# Substitutions in a minibinder against 2-isopropylmalate synthase

The target is 2-isopropylmalate synthase from Pasteurellaceae, possibly a single domain of it.

Target sequence: MFDYDLEALAFIDMQQGDEDRLVLDKLSAHSTKEYPATAFVQLQLDGEKLSTSSIGGNGPVDAVYNAILNLTGLNIKMSHYHLTAKGEGAEALGQVDIVVEHEGRKFHGVGLATDIVESSALALVHAINAIYRAHRVADIKHYKAVGA

Starting binder sequence: SEEEEEEAEEEEEIRVMAELAKKMLEEFQKEFSGEFLEELEKAFEELMKFKNASADEFFEEFKKFDEKFHELFRRAKAQ

Predicted starting complex, target first:
């Protein structure tokens, strides 16, 4: 009973810690026809602030994506990107839907903002958090097998 | 400590932005000289006045520098 109680508490604690690990804090990206995109990105990973920059890529979304991927160190391949207008009127939002591949699995990300670059960054952050959740679920299954 | 980590994170945030701004200035110098370069150099100097400010204050000034860079690069290319 005592050992069971400790394992149950650890399992519950891991489930309750299933919040988003990655949060977008600050974003600046610019490009012109004449110069490659520049980007500065600040993220929080488990509450720790991480900052990076990039120059280059095929526009501001690409520059931001390179910056975010460099910070995470994850091997991610983009397989789909789709932009949809949401709502009507002066405050319409842009929704970005992406599909990324990581270790042979596909993960969907969704971002919603008035600025398309921000929506794109949020979509990637969302997909990365889905990857982190998949890693956490695998760890929980391994831990429970020991307790059986 | 958490205070030391937050101070280091804030200093790193400013360092990353300052290094990006410096790289942008260096890239501009490779192609252009004269009054456009002088104007960008002044914008860089204005940004660096905030090096000891908060990271949030530096970020607001960095965005101004970034906009100015792209404006000047476009104008210089049009000549």
């Amino acid at each position: 009973m005592f050992d069971y109680d400790l394992e149950a508490l650890a399992f519950i604690d891991m489930q309750q810690g299933d919040e988003d690990r990655l949060v977008l804090d600050k974003l600046s990206a610019h490009s012109t026809k004449e110069y490659p995109a520049t980007a500065f990105v600040q993220l929080q990973l488990d509450g720790e602030k991480l900052s990076t920059s990039s120059i280059g890529g095929n526009g501001p979304v690409d520059a931001v994506y390179n910056a975010i991927l460099n910070l995470t160190g994850l091997n991610i391949k983009m397989s789909h990107y789709h932009l949809t207008a949401k709502g009507e009127g002066a405050e319409a939002l842009g929704q970005v839907d992406i599909v990324v591949e990581h270790e042979g699995r596909k993960f969907h990300g969704v971002g919603l903002a008035t600025d398309i670059v921000e929506s794109s960054a949020l979509a990637l952050v969302h997909a990365i958090n889905a990857i982190y959740r998949a890693h956490r679920v695998a760890d929980i299954k391994h831990y429970k097998a020991v307790g059986a | 400590s958490e205070e030391e980590e937050e101070e280091a994170e804030e200093e790193e945030e400013i360092r990353v932005m300052a290094e990006l701004a410096k790289k942008m200035l260096e890239e501009f110098q490779k192609e252009f000289s004269g009054e456009f370069l002088e104007e960008l150099e002044k914008a860089f100097e204005e940004l660096m006045k905030f090096k000891n400010a908060s990271a949030d204050e530096f970020f607001e000034e960095f965005k101004k520098f970034d906009e100015k860079f792209h404006e000047l690069f476009r104008r210089a290319k049009a000549q």

All structures and outcomes below are computed predictions that no measurement has verified.

## The strands bearing target Lys26, Phe40 and Lys49

The Phe59Tyr mutant is predicted to bind more weakly than the baseline, here the starting design. Phe59, on binder helix 3, rests against target Lys26, Ser28 and Phe40. Tyrosine adds only a hydroxyl, which may be hard to accommodate, but the mutant has no reliable pose to confirm this.

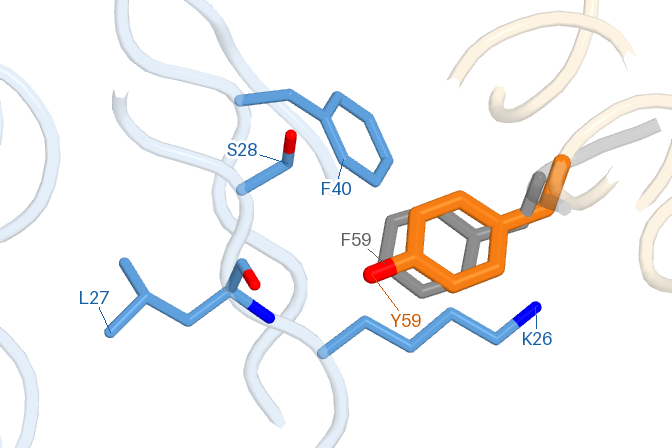
Phe59Tyr near target Lys26, Leu27, Ser28 and Phe40, with the old side chain in gray, the new one in orange and target residues in blue. These views use one predicted model apiece and draw its polar contacts as dashes; only those that persist from model to model count as bonds in the text.

Glu9Ile, on binder helix 1, is a probable impairment. The glutamate lies against target Lys49 and hydrogen-bonds to its backbone, though it sits near the like charge of target Glu48. Isoleucine removes that repulsion and keeps the packing, but loses the hydrogen bond, which may matter more.

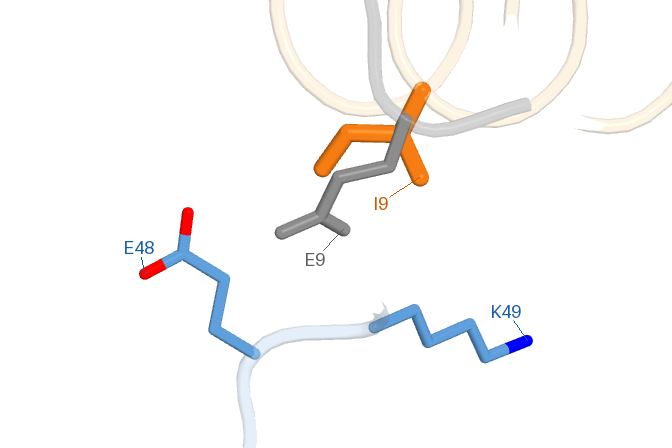
Glu9Ile beside target Glu48 and Lys49.

With Asp56Tyr, the modelled interaction is undermined. Asp56, on binder helix 3, forms a salt bridge with target Lys26, whereas the neutral tyrosine only grazes that lysine. The ring apparently offers little to replace the charge pair.

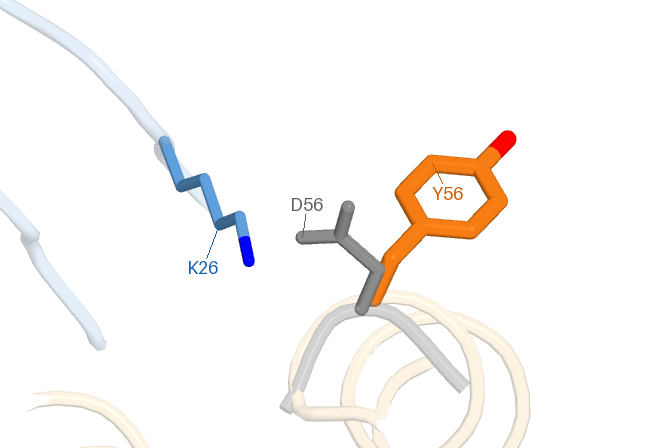
Asp56Tyr beside target Lys26.

Phe59Glu is predicted to reduce binding sharply, and the mutant has no dependable pose. Although a glutamate could in principle pair with target Lys26, it probably cannot replace the ring's nonpolar contact with target Phe40.

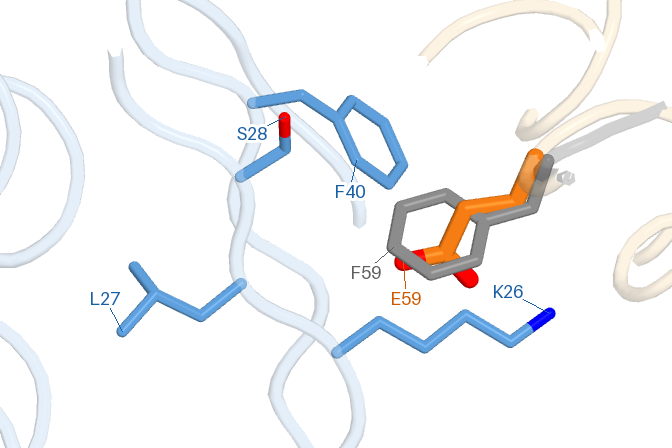
Phe59Glu, overlaid on the baseline pose, with target Lys26, Leu27, Ser28 and Phe40.

## The target's Tyr35 loop and adjoining strands

Glu27Asp brings a large gain in predicted affinity. Glu27, on binder helix 1, simply lies against target Tyr35, while aspartate keeps that contact and adds a hydrogen bond. The shorter side chain seems to place its carboxylate better.

Binder Met24 also gains contact with target Tyr35, and binder Val16 with target Ser53, while binder His70 loses touch with target Ser31. This mutant becomes the baseline.

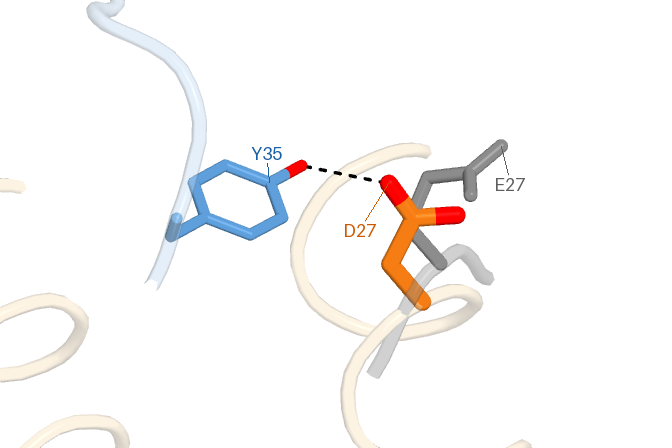
Glu27Asp beside target Tyr35.

For His70Asn, the predicted effect on binding is strongly unfavorable. His70, on binder helix 3, packs against target His30, Thr32 and Tyr35 and hydrogen-bonds to target Thr38. Asparagine can also form hydrogen bonds, but plausibly lacks the reach and ring surface needed here. Its own contacts are unknown because the mutant cannot be placed reliably.

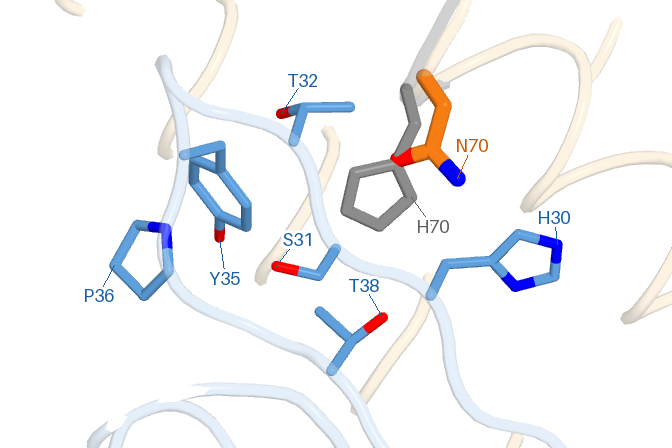
His70Asn, overlaid on the baseline pose, with target His30, Thr32, Tyr35 and Thr38.

The Leu20Tyr mutant is expected to bind far more weakly than the baseline. Leu20, on binder helix 1, sits against target Ser53 and Ile55. Tyrosine keeps both contacts, reaches target Thr38, Ala39 and Phe40, and hydrogen-bonds to the backbone of target Ala39 and Ser54. Binder Phe62 also meets target Phe40.

However, binder Met24 loses target Tyr35 and Thr38, and binder Val16 loses target Ser53. The bulky ring may gain its contacts by prying its neighbors away.

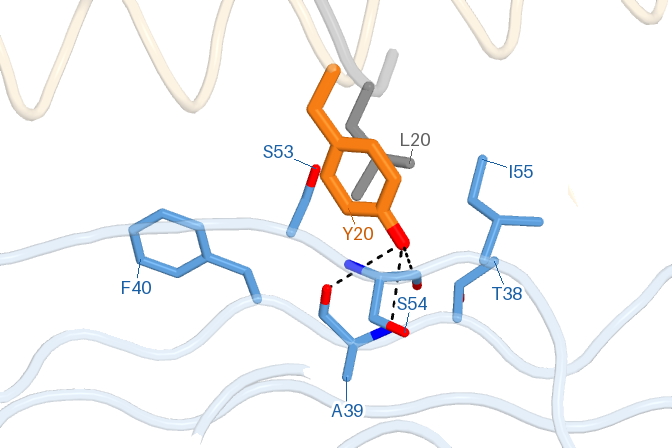
Leu20Tyr among target Thr38, Ala39, Phe40, Ser53, Ser54 and Ile55.

## The surface around target Phe40 and Thr38

Phe59Tyr, now on the baseline carrying Asp27, is again a probable impairment. Here binder Phe59 contacts target Lys26, Leu27, Ser28 and Phe40. Tyrosine retains Lys26 and Phe40 and hydrogen-bonds to the Leu27 backbone, but no longer packs against Leu27 or Ser28. The new bond apparently does not repay the poorer fit.

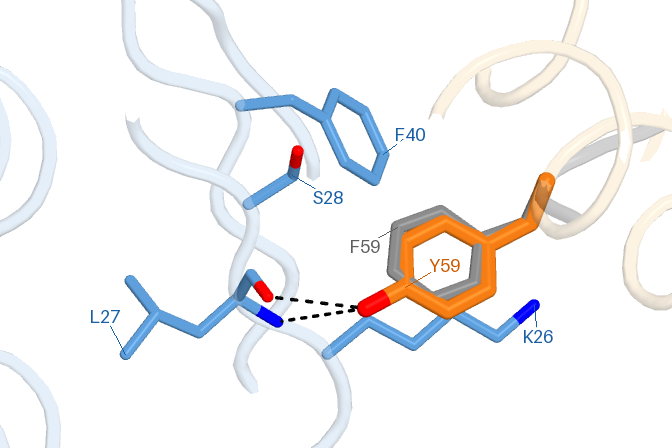
Phe59Tyr with target Lys26, Leu27, Ser28 and Phe40.

Phe59Trp severely undermines the predicted interaction. Tryptophan touches the same target residues as phenylalanine, and binder Asp66 gains a hydrogen bond to target Ser28. The contacts therefore do not explain the loss, although the larger ring may strain the fit.

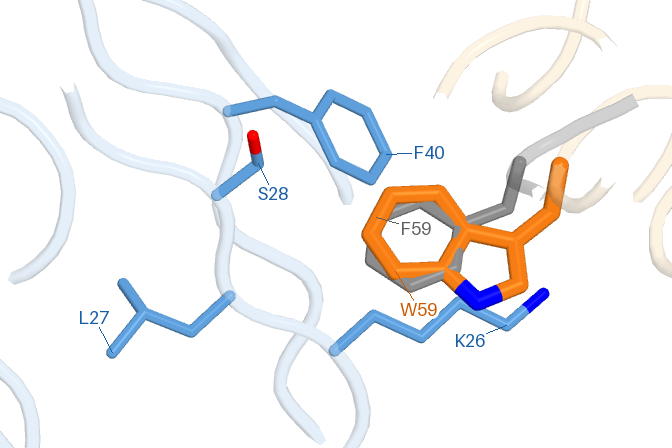
Phe59Trp with target Lys26, Leu27, Ser28 and Phe40.

His70Ala is predicted to reduce binding greatly. Alanine still touches target His30 but gives up target Thr32, Tyr35 and the hydrogen bond to Thr38. Elsewhere, binder Glu13 trades packing on target Gln42 for Phe40. Together with the asparagine mutant, this suggests that the site needs both the size and the hydrogen bonding of histidine.

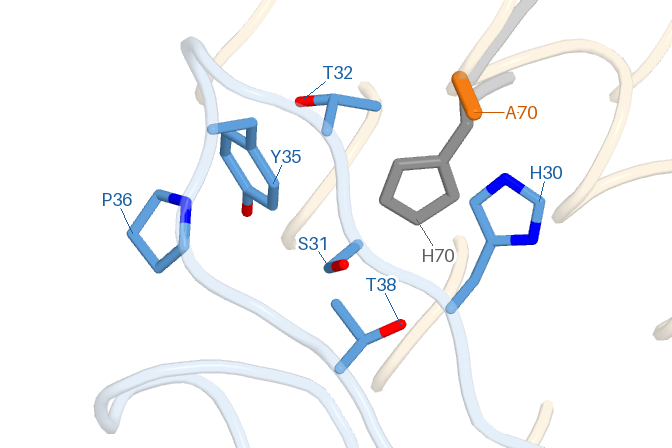
His70Ala with target His30, Thr32, Tyr35 and Thr38.

Phe59Val causes a large loss in predicted affinity and leaves the pose uncertain. Valine is nonpolar but likely too short to span the surface from target Lys26 to Phe40. With larger, smaller and more polar replacements all faring worse, the site appears to select for phenylalanine's shape as well as its hydrophobicity.

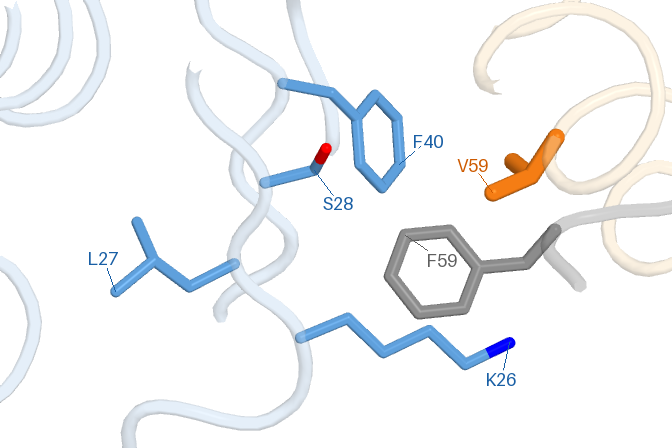
Phe59Val with target Lys26, Leu27, Ser28 and Phe40.

For Met17Ile, the predicted effect on binding is neutral. Both side chains pack from binder helix 1 onto target Phe40, so either nonpolar residue seems to serve. Binder Glu13 shifts its packing from target Gln42 to Phe40, binder Met24 loses target Tyr35, and binder Phe59 loses target Leu27, with no evident net cost. The baseline keeps methionine.

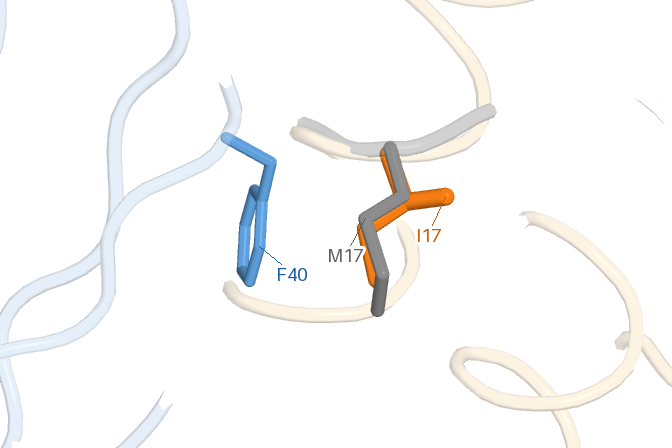
Met17Ile beside target Phe40.

## The strands bearing target Ser28, His30 and Glu48

The Glu67Pro mutant is predicted to bind more strongly than the baseline. Glu67, on binder helix 3, only brushes target His30, whereas proline packs against it. Binder His70 gains a hydrogen bond to the target His30 backbone and regains target Ser31, and binder Phe62 meets target Ser28.

Proline usually disrupts helices, but here its compact ring, or a local change in the backbone, may seat the helix more closely. The substitution joins Asp27 in the baseline.

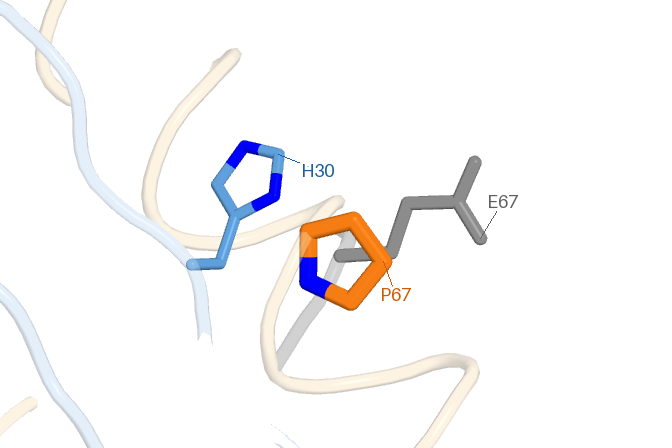
Glu67Pro beside target His30.

Glu5Ala makes no real difference to predicted binding. Neither residue holds a lasting contact with the target from this site early in binder helix 1, which fits the outcome. Glutamate is retained.

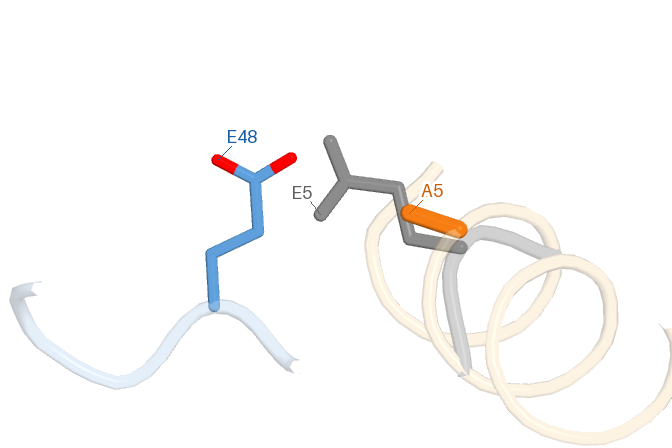
Glu5Ala, shown with target Glu48.

With Phe62Val, the modelled interaction is badly undermined. Phe62, on binder helix 3, rests on target Ser28, while valine touches target Phe40 instead and the whole binder shifts. On helix 1, binder Glu9 loses target Lys49, and binder Val16 loses target Phe40 and Thr52. The ring may thus help to set how both helices lie on the strands.

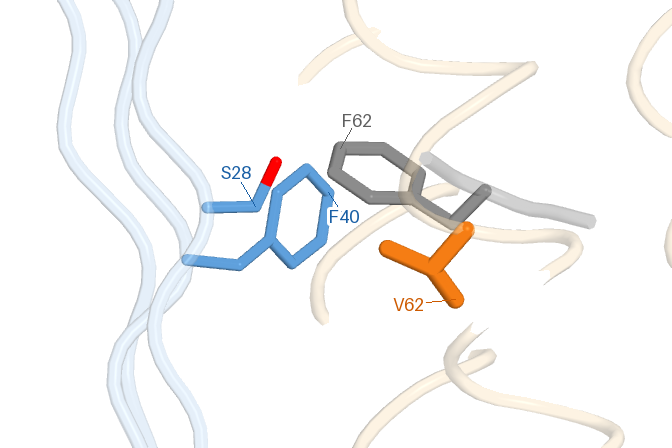
Phe62Val with target Ser28 and Phe40.

Glu9Asn is expected to leave binding as it was, and it is not adopted. Asparagine keeps the contact with target Lys49 and removes the like charge near target Glu48, so that repulsion seems minor. Unlike the starting design, where isoleucine was tried, this baseline has no hydrogen bond from binder Glu9 to lose. That difference, or asparagine's polarity, may explain the milder result.

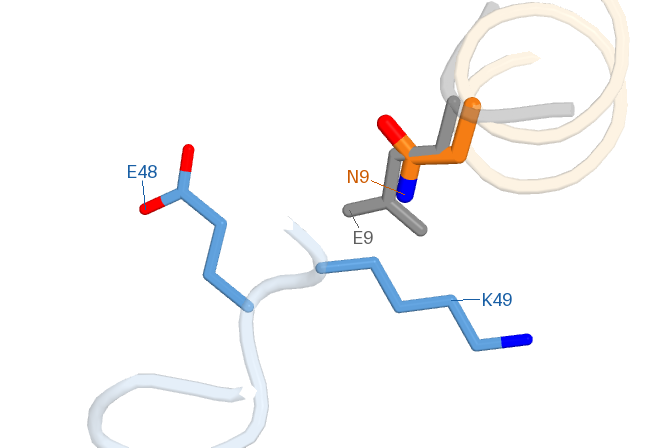
Glu9Asn beside target Glu48 and Lys49.

Pro67Leu lowers the computed affinity. Although larger than proline, leucine makes only a glancing contact with target His30. Binder His70 loses its bond to the target His30 backbone and binder Phe62 loses target Ser28, while binder Glu9 recovers its bond to the target Lys49 backbone. The reversal of these helix 3 gains suggests that proline contributes geometry as well as nonpolar surface.

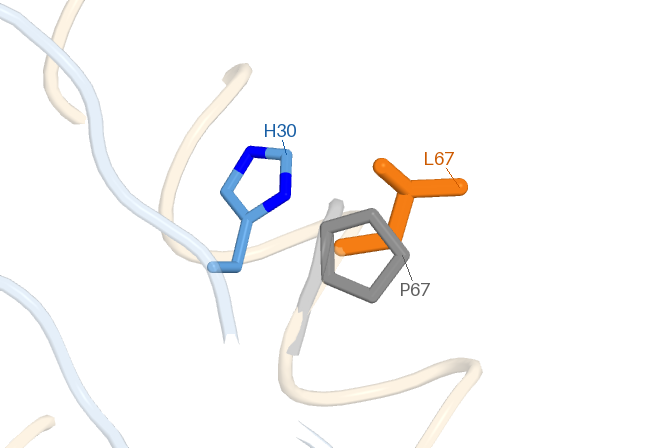
Pro67Leu beside target His30.

For Asp66His, the predicted effect on binding is favorable. Asp66, on binder helix 3, touches target His30 and hydrogen-bonds to target Thr38. Histidine keeps both interactions, adds hydrogen bonds to target Ser28 and the Thr38 backbone, and packs against target Ser28, Ala29 and Thr38. Binder Phe62 also gains target Phe40.

The imidazole ring, able to donate and accept hydrogen bonds, appears well suited to bridging these strands. The substitution is carried forward.

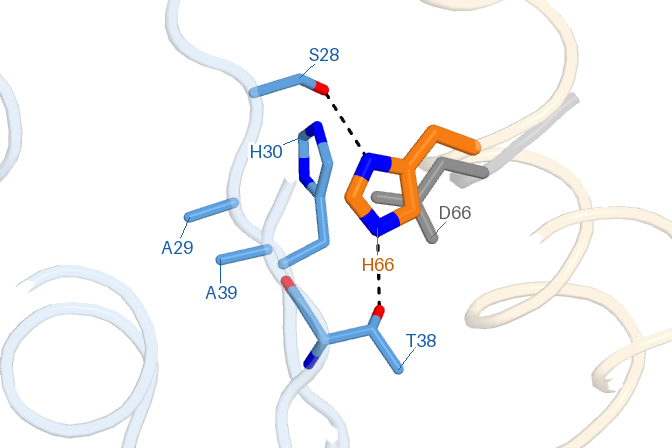
Asp66His among target Ser28, Ala29, His30, Thr38 and Ala39.

## What the predictions favor

The best design combines Glu27Asp, Glu67Pro and Asp66His. Its interface is modelled with confidence, and it is predicted to bind far better than the starting design.

Final binder sequence: SEEEEEEAEEEEEIRVMAELAKKMLEDFQKEFSGEFLEELEKAFEELMKFKNASADEFFEEFKKFHPKFHELFRRAKAQ

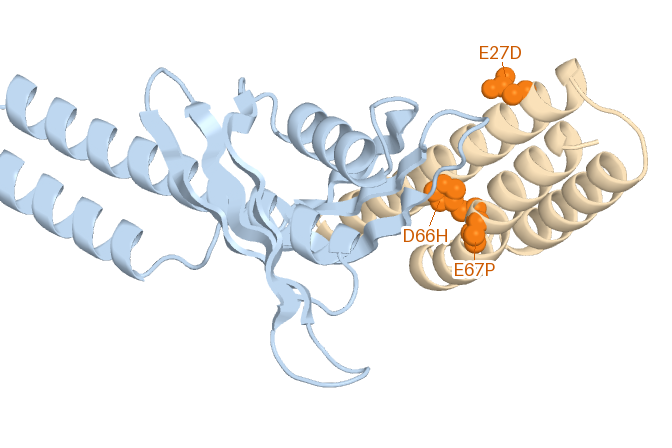
The final complex, with the target in pale blue, the binder in pale orange and the side chains that differ from the start as orange spheres.

On the target's strands, the predictions favor closely fitted nonpolar side chains: phenylalanine at binder positions 59 and 62 near target Ser28 and Phe40, leucine at 20 against target Ser53 and Ile55, and methionine or isoleucine at 17.

Around target His30 and Thr38, they favor histidines at binder positions 66 and 70, which both pack and hydrogen-bond, with proline at 67. Short acidic side chains suit the flanks, with binder Asp27 bonding to target Tyr35 and binder Asp56 pairing with target Lys26. Binder position 5 tolerates alanine, and position 9 tolerates asparagine.

The changes to avoid are shrinking the binder's rings at 59, 62 or 70, adding bulk at 20 or 59, placing a charge at 59, and giving up the salt bridge at 56. Isoleucine at 9 and leucine at 67 are also disfavored. Extra hydrogen bonds appear to help only when the surrounding packing survives.